Biochemist: A histidine sits in a loop of the target, the ElaA protein from Lactobacillaceae, facing the helices of a 73-residue minibinder.

The target sequence, possibly a single domain, is MWKIKKFEELTTDELFEILRLRVSIFVVEQERIYQEVDEVDKHAIHIFNWEDGRVIAYARVFKENDVAVFGRVGVKKSLRGNGLANELMEKIFDVLNSEFKNDKVKIIAQTEVQRFYEKWGFTVIGEPYIHEHTPHIDMQLVK

The starting binder is MRRNLTPAERRRLFERYARQYRESVERLRREYGPEAAERLARINFRRLMRFLLNWYGVPPGEYTFEEFLEVLQ

Predicted structure:
């Protein structure tokens, strides 16, 4: 079941399961040693799929320097390849269109997933750089 | 379409991106010790080589881990 909540609307169980999924993907699976939990969480809109007491897909959307940004886009490893990432992207666009409709949209994407975001209308800006131990590329949504 | 890079151009790309790991590796070394930093550096070296192959066509195996560590100094 898809849920869309501000930070203060999250239950303690929801926050716990969000962080469990994010740490499992972005720190453990990706072998990235960094502080994954940051202050952005406190002013982001949290998009997640709640299933049987677990979060199985997640993203967060926030505003930074007058630009709408989303990140922490992830699907539980065992459930990838089943269309859940496409559903998550649809929910991200629902939030962008309802809460950020007049904002430019930018992301910092890992270079390995650049082509995925291109299918959703994003284009590359500039050259890659190392961010949090992996190569990233800035991308902007073309309207 | 990418042009074939000369060996000198490939070396400059390797060094440019390798240097971008300096602060993160040194921070980990300071906080968690040299063994953790070396493990991170090996993971980052593999990622860097894969990235350079996929984005710039730099052949795998052209640079060694020891060369990566030298750039991190």
């Amino acid at each position: 079941m898809w849920k869309i909540k501000k930070f203060e609307e999250l239950t303690t169980d929801e926050l716990f399961e969000i962080l469990r999924l994010r740490v499992s993907i972005f720190v453990v699976e990706q072998e990235r040693i960094y502080q994954e939990v940051d202050e952005v969480d406190k002013h982001a809109i949290h998009i997640f799929n709640w299933e049987d007491g677990r979060v199985i897909a997640y993203a967060r959307v926030f505003k930074e320097n007058d630009v709408a940004v989303f990140g922490r886009v992830g699907v539980k490893k065992s459930l990838r390849g089943n269309g859940l990432a496409n559903e998550l992207m649809e929910k991200i666009f629902d939030v962008l269109n309802s809460e950020f409709k007049n904002d430019k949209v930018k992301i910092i994407a890992q270079t390995e997933v650049q082509r995925f975001y291109e299918k959703w209308g994003f284009t590359v800006i500039g050259e890659p750089y190392i961010h949090e131990h992996t190569p990233h590329i800035d991308m902007q949504l073309v309207k | 379409m990418r042009r074939n890079l000369t060996p000198a151009e490939r070396r400059r790309l390797f060094e440019r991106y390798a240097r971008q790991y300096r602060e993160s590796v040194e921070r980990l070394r300071r906080e968690y010790g040299p063994e953790a930093a070396e493990r991170l550096a090996r993971i980052n070296f593999r990622r860097l080589m894969r990235f350079l192959l996929n984005w710039y066509g730099v052949p795998p195996g052209e640079y060694t881990f020891e060369e990566f560590l030298e750039v991190l100094q």

Structural biologist: That is the target's His133. Every structure and binding outcome here is computed, and none is measured.

Biochemist: Take binder tyrosine 17 to proline with glutamine 20 to asparagine. In the first helix, Tyr17 and Gln20 hydrogen-bond to the backbone of target Pro128 and Ile130, respectively. Do the edits affect binding?

Structural biologist: Yes, they greatly weaken predicted binding, and no reliable complex emerges. Proline may disrupt the helix and asparagine may fall short, but their effects can't be separated.

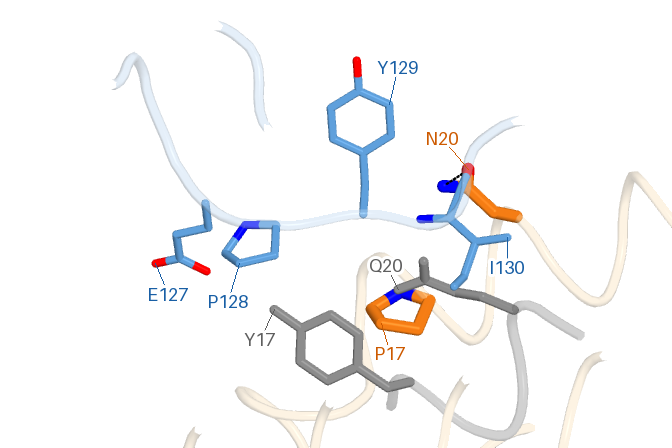
Tyrosine 17 to proline and glutamine 20 to asparagine near target Pro128 and Ile130, with old side chains gray, new ones orange and target residues blue. These views use one predicted model apiece and draw its polar contacts as dashes; the discussion ignores those that don't recur across predictions.

Biochemist: Do serine 24 to glutamate and tryptophan 55 to tyrosine reduce binding? Ser24 grazes target His133, while Trp55, in the second helix, rests against target Thr111, Gln114, Pro128 and Ile137.

Structural biologist: No, predicted binding increases, and this becomes the working design. Glu24 hydrogen-bonds to His133's backbone and side chain. Tyr55 keeps Thr111 and Pro128 and hydrogen-bonds to Gln114. Either edit could be responsible.

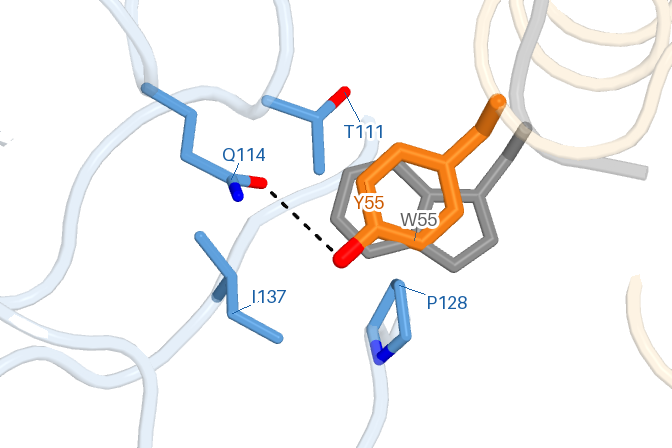
Tryptophan 55 to tyrosine, with target Thr111, Gln114, Pro128 and Ile137.

Biochemist: Tyr21 lies against target Ile130 and His133, and Arg47 hydrogen-bonds to the target backbone at Gln30, Glu31 and His133. With tyrosine 21 to tryptophan and arginine 47 to valine, is the binder less sticky?

Structural biologist: Yes, less sticky in the prediction. Trp21 preserves its contacts, but Val47 touches only target Pro135. I suspect the lost arginine bonds, though neither edit appears alone.

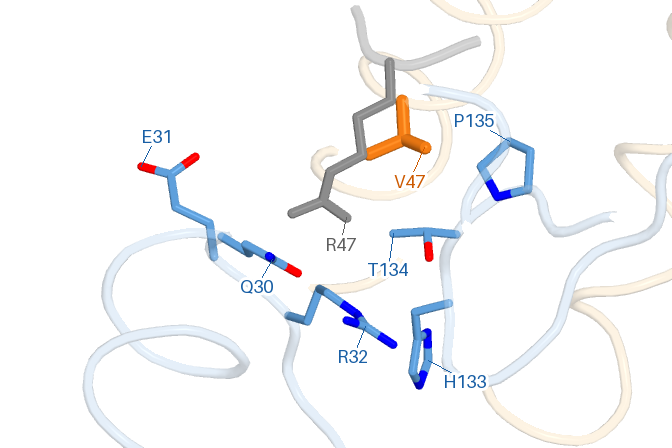
Arginine 47 to valine, with target Gln30, Glu31, His133 and Pro135.

Biochemist: Does binding rise after alanine 37 to threonine? Ala37, in the second helix, has no lasting target contact.

Structural biologist: No, computed binding falls sharply. Thr37 makes none either, though Glu24 loses its bond to target His133's side chain. Branched threonine may suit the helix poorly, but contacts hardly explain such a drop.

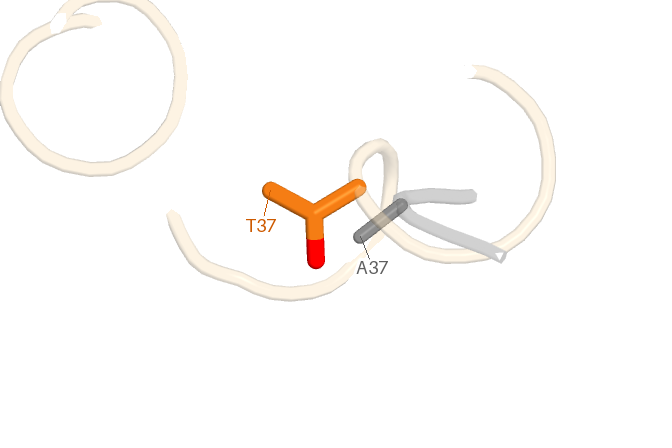
Alanine 37 to threonine, with no target residue close enough to draw.

Biochemist: What happens with leucine 40 to glutamine? Leu40 leans on target His133.

Structural biologist: Predicted binding increases, and the working design takes the edit. Gln40 still touches His133 and hydrogen-bonds to the backbone of target Glu31 and Ile33, while binder Asn44 gains a bond to His133. Some other contacts fade, but an amide probably suits this exposed backbone better than a hydrocarbon.

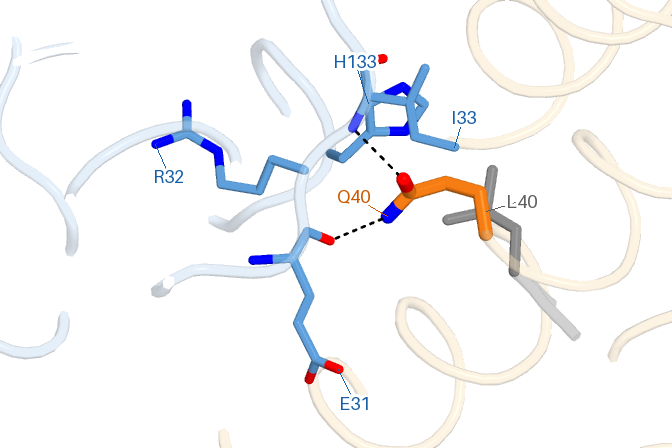
Leucine 40 to glutamine, with target Glu31, Ile33 and His133.

Biochemist: Do tyrosine 21 to leucine and asparagine 44 to tyrosine do anything? Both original residues touch target His133, and Tyr21 also meets Ile130.

Structural biologist: Yes, they weaken modelled binding. Both replacements keep those contacts, but binder Glu24 loses its backbone bonds to target Glu132 and His133, suggesting a shifted fit.

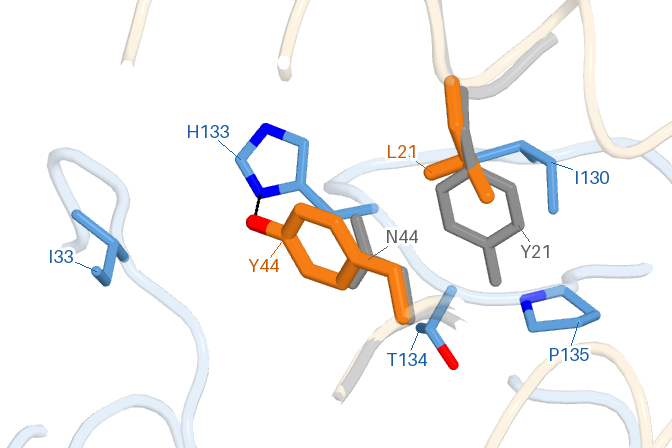
Tyrosine 21 to leucine and asparagine 44 to tyrosine, with target Ile130 and His133.

Biochemist: Does valine 25 to leucine with asparagine 44 to tyrosine reduce binding? Val25 only brushes target His133, Asn44's bonding partner.

Structural biologist: Yes, the predicted reduction is large. Leu25 has no stable contact. Tyr44 still bonds to His133, yet Glu24 loses the same backbone bonds, perhaps through crowding.

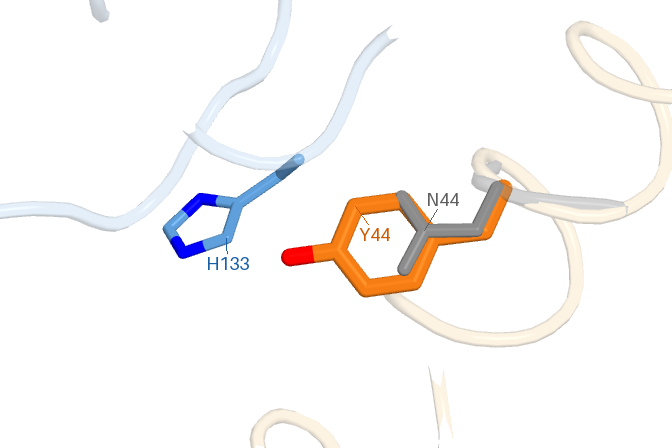
Asparagine 44 to tyrosine, with target His133.

Biochemist: Ile43 sits against target Glu31. Is the candidate with isoleucine 43 to leucine less sticky?

Structural biologist: Yes, it is expected to be. Leu43 still meets Glu31, but binder Arg47 trades target His133, Thr134 and Pro135 for a bond to Glu31's backbone. Isoleucine's shape may help position that arginine.

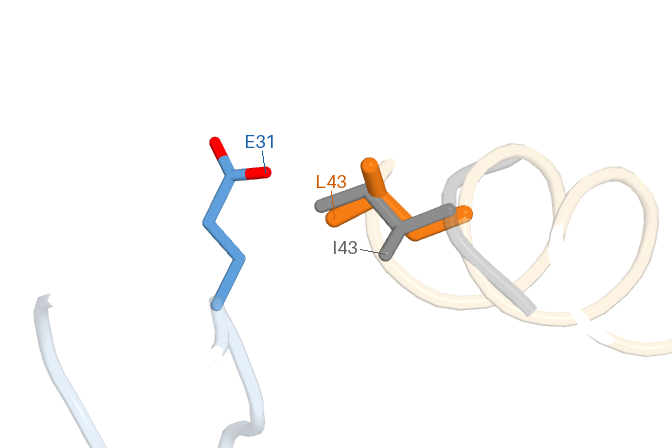
Isoleucine 43 to leucine, with target Glu31.

Biochemist: Does binding rise with asparagine 44 to tyrosine alone, replacing the amide bonded to target His133?

Structural biologist: No, it falls steeply in the model. Tyr44 touches His133 without bonding, and Glu24's backbone bonds vanish again. Since the earlier candidates kept a bond at 44 and still suffered, bulk is the likelier problem.

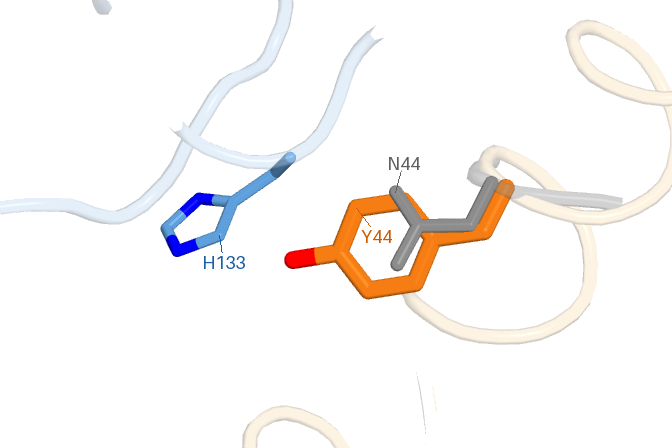
Asparagine 44 to tyrosine, beside target His133.

Biochemist: What about glutamate 24 to tyrosine? Glu24 touches target His131, Glu132 and His133, bonding to the backbone of the latter two.

Structural biologist: Predicted binding increases, so Tyr24 joins the working design. Its ring covers target Ile130 through His133. Binder Arg27 gains a salt bridge to Glu132, and Gln20 reaches target Tyr129. Broad packing, and removing a negative charge near Glu132, probably outweigh the lost bonds.

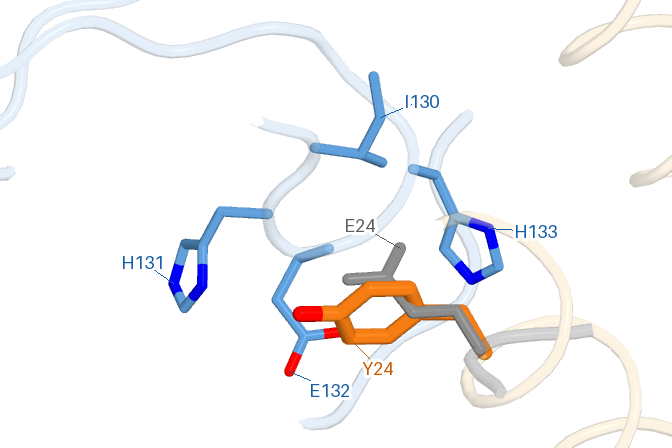
Glutamate 24 to tyrosine, with target Ile130, His131, Glu132 and His133.

Biochemist: Does binder proline 34 to tyrosine do anything? Pro34, in the second helix, makes no consistent target contact.

Structural biologist: Not really, it's predicted to be about neutral. The tyrosine also stays clear of the target, and the working design keeps proline.

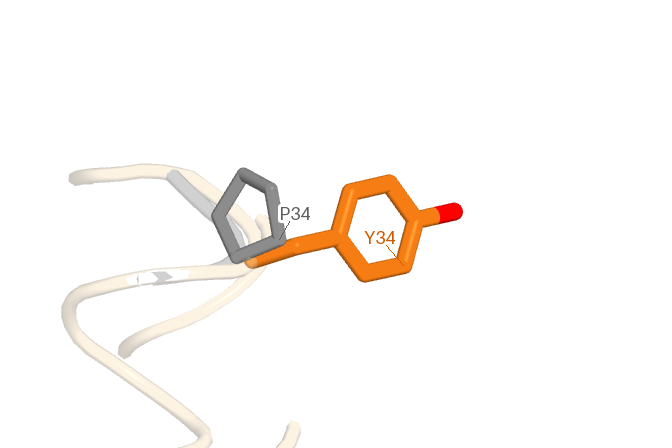
Proline 34 to tyrosine, with no target residue near enough to show.

Biochemist: Does leucine 28 to methionine with asparagine 44 to tyrosine reduce binding? Leu28 nestles against target Ile33 and His133, and Asn44 bonds to His133.

Structural biologist: Yes, predicted binding drops greatly, with no dependable placement of the binder. Tyr44 could account for that, so methionine's effect is unclear.

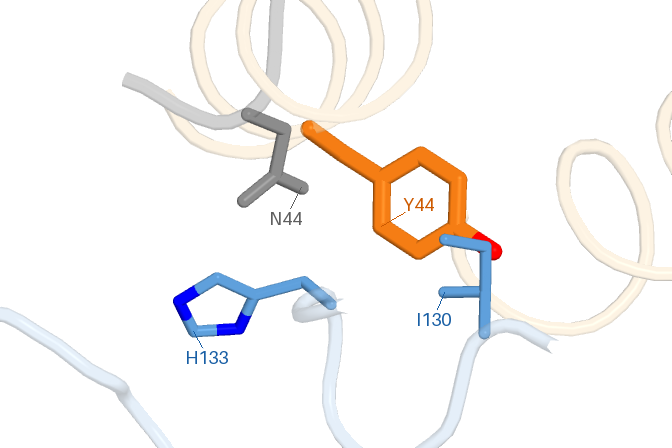
Asparagine 44 to tyrosine, with target Ile130 and His133.

Biochemist: With Tyr24 present, does asparagine 44 to tyrosine alone, at that same His133 contact, make the binder less sticky?

Structural biologist: Yes, far less by prediction, and again the pose is uncertain. So the trouble extends beyond Glu24's bonds; the ring probably fits poorly here.

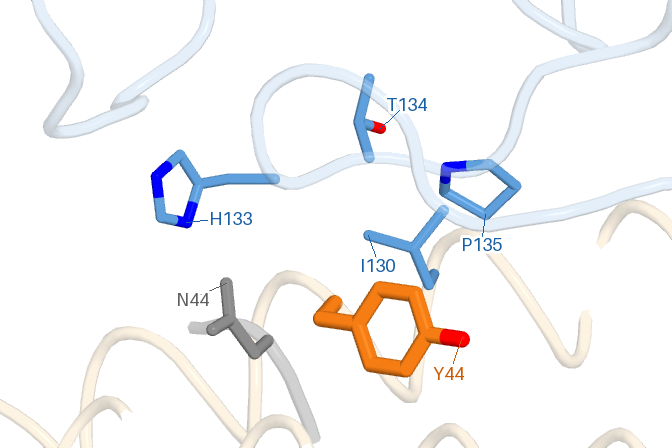
Asparagine 44 to tyrosine, with target Ile130, His133, Thr134 and Pro135.

Biochemist: Does binding rise after tyrosine 21 to leucine with threonine 64 to serine? Tyr21 touches target Ile130 and His133, while Thr64 sits in a loop without steady contact.

Structural biologist: No, computed binding falls a long way. Leu21 keeps both partners and Ser64 has none. Binder Tyr24, however, leaves Ile130 and His131 and bonds to target Ile33's backbone, suggesting it has lost support.

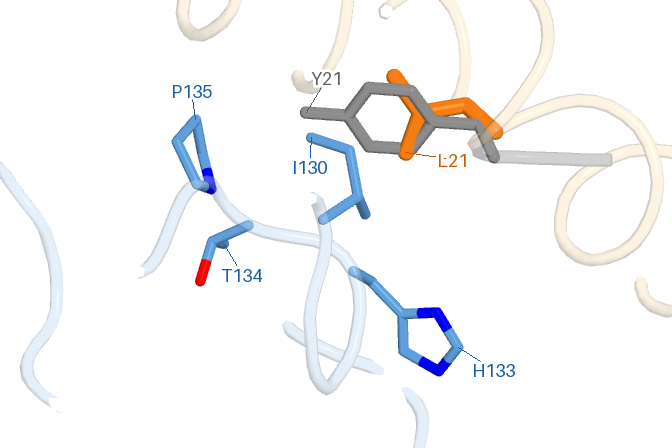
Tyrosine 21 to leucine, with target Ile130 and His133.

Biochemist: What happens when tyrosine 21 to leucine accompanies isoleucine 43 to leucine? Ile43 contacts target Glu31, and Tyr21 contacts Ile130 and His133.

Structural biologist: Predicted binding decreases. Those contacts persist, but Arg47 again abandons target His133, Thr134 and Pro135 for Glu31, now adding a salt bridge. That resembles Leu43 alone, though either edit may contribute.

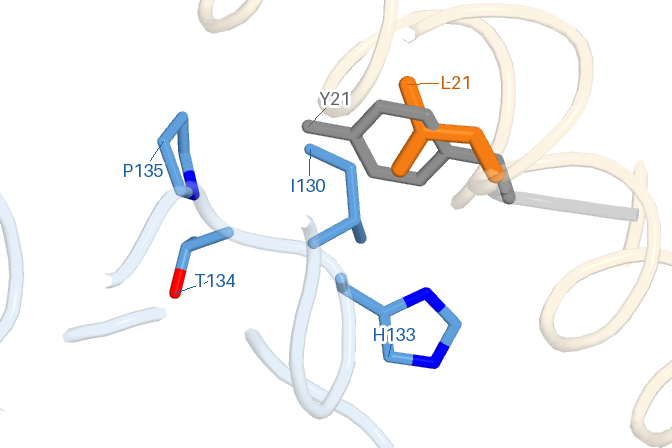
Tyrosine 21 to leucine, with target Ile130, His133 and Pro135.

Biochemist: Do tyrosine 24 to glutamate and leucine 53 to arginine change binding? Tyr24 spans target Ile130 through His133, while Leu53 holds no regular contact.

Structural biologist: Yes, they weaken it in the model. Arg53 doesn't engage the target. Glu24 regains its backbone bonds, but the Arg27 salt bridge and Gln20's contact with target Tyr129 disappear. Undoing the earlier gain probably explains it.

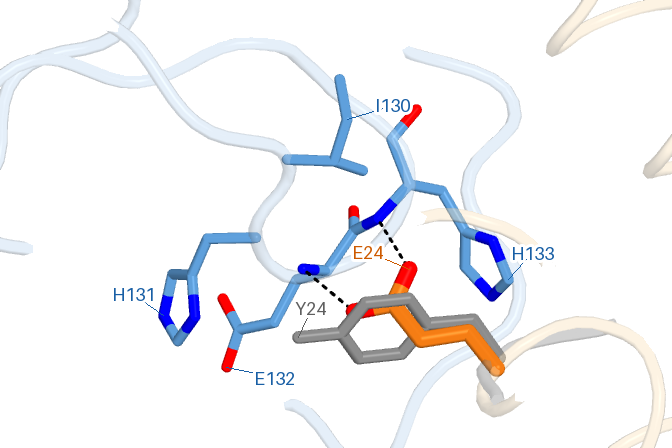
Tyrosine 24 to glutamate, with target Ile130, His131, Glu132 and His133.

Biochemist: Does tyrosine 21 to leucine alone, against target Ile130 and His133, reduce binding?

Structural biologist: Yes, the predicted loss is large. Leu21 touches both, yet Tyr24 slips off Ile130 and His131, so the Ser64 edit isn't needed for that shift. The ring at 21 may brace its neighbours, though contacts don't explain why pairing with Leu43 softens the loss.

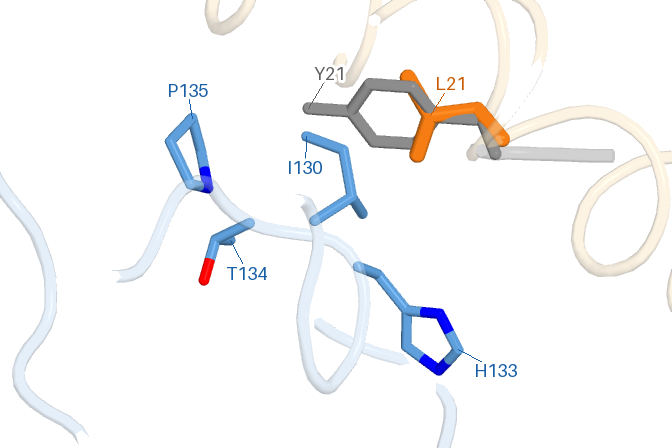
Tyrosine 21 to leucine, with target Ile130, His133, Thr134 and Pro135.

Biochemist: Which candidate is best overall?

Structural biologist: The working design carrying Tyr24, Gln40 and Tyr55. Its predicted binding is far better than the start's, with a confidently modelled interface.

Its sequence is MRRNLTPAERRRLFERYARQYREYVERLRREYGPEAAERQARINFRRLMRFLLNYYGVPPGEYTFEEFLEVLQ

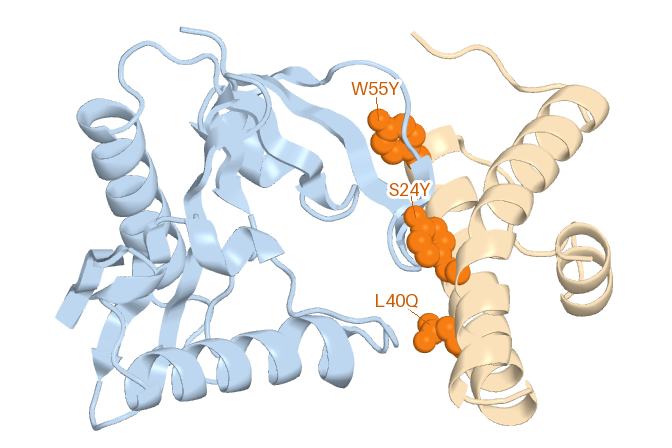
The final complex, with the target pale blue, the binder pale orange and side chains differing from the start as orange spheres.

Biochemist: So what does this target want from a binder?

Structural biologist: The predictions favor surrounding target His133 with rings on one helix and polar groups on the other. On the first, Tyr21 and Tyr24 cover Ile130 and His133, Tyr17 and Gln20 bond to the target backbone, Leu28 meets Ile33, and Arg27 pairs with Glu132.

On the second, they favor an amide at 40 for the backbone of target Glu31 and Ile33, compact Asn44 for His133, and Ile43 beside a long, hydrogen-bonding Arg47. Further along, Arg50 pairs with target Glu112, while Phe51 and Tyr55 cover Thr111 and Pro128, though none is assessed alone.

They disfavor tyrosine at 44, leucine at 21 or 43, and threonine at 37. Proline 17 and valine 47 are also suspect, but appear only alongside other edits.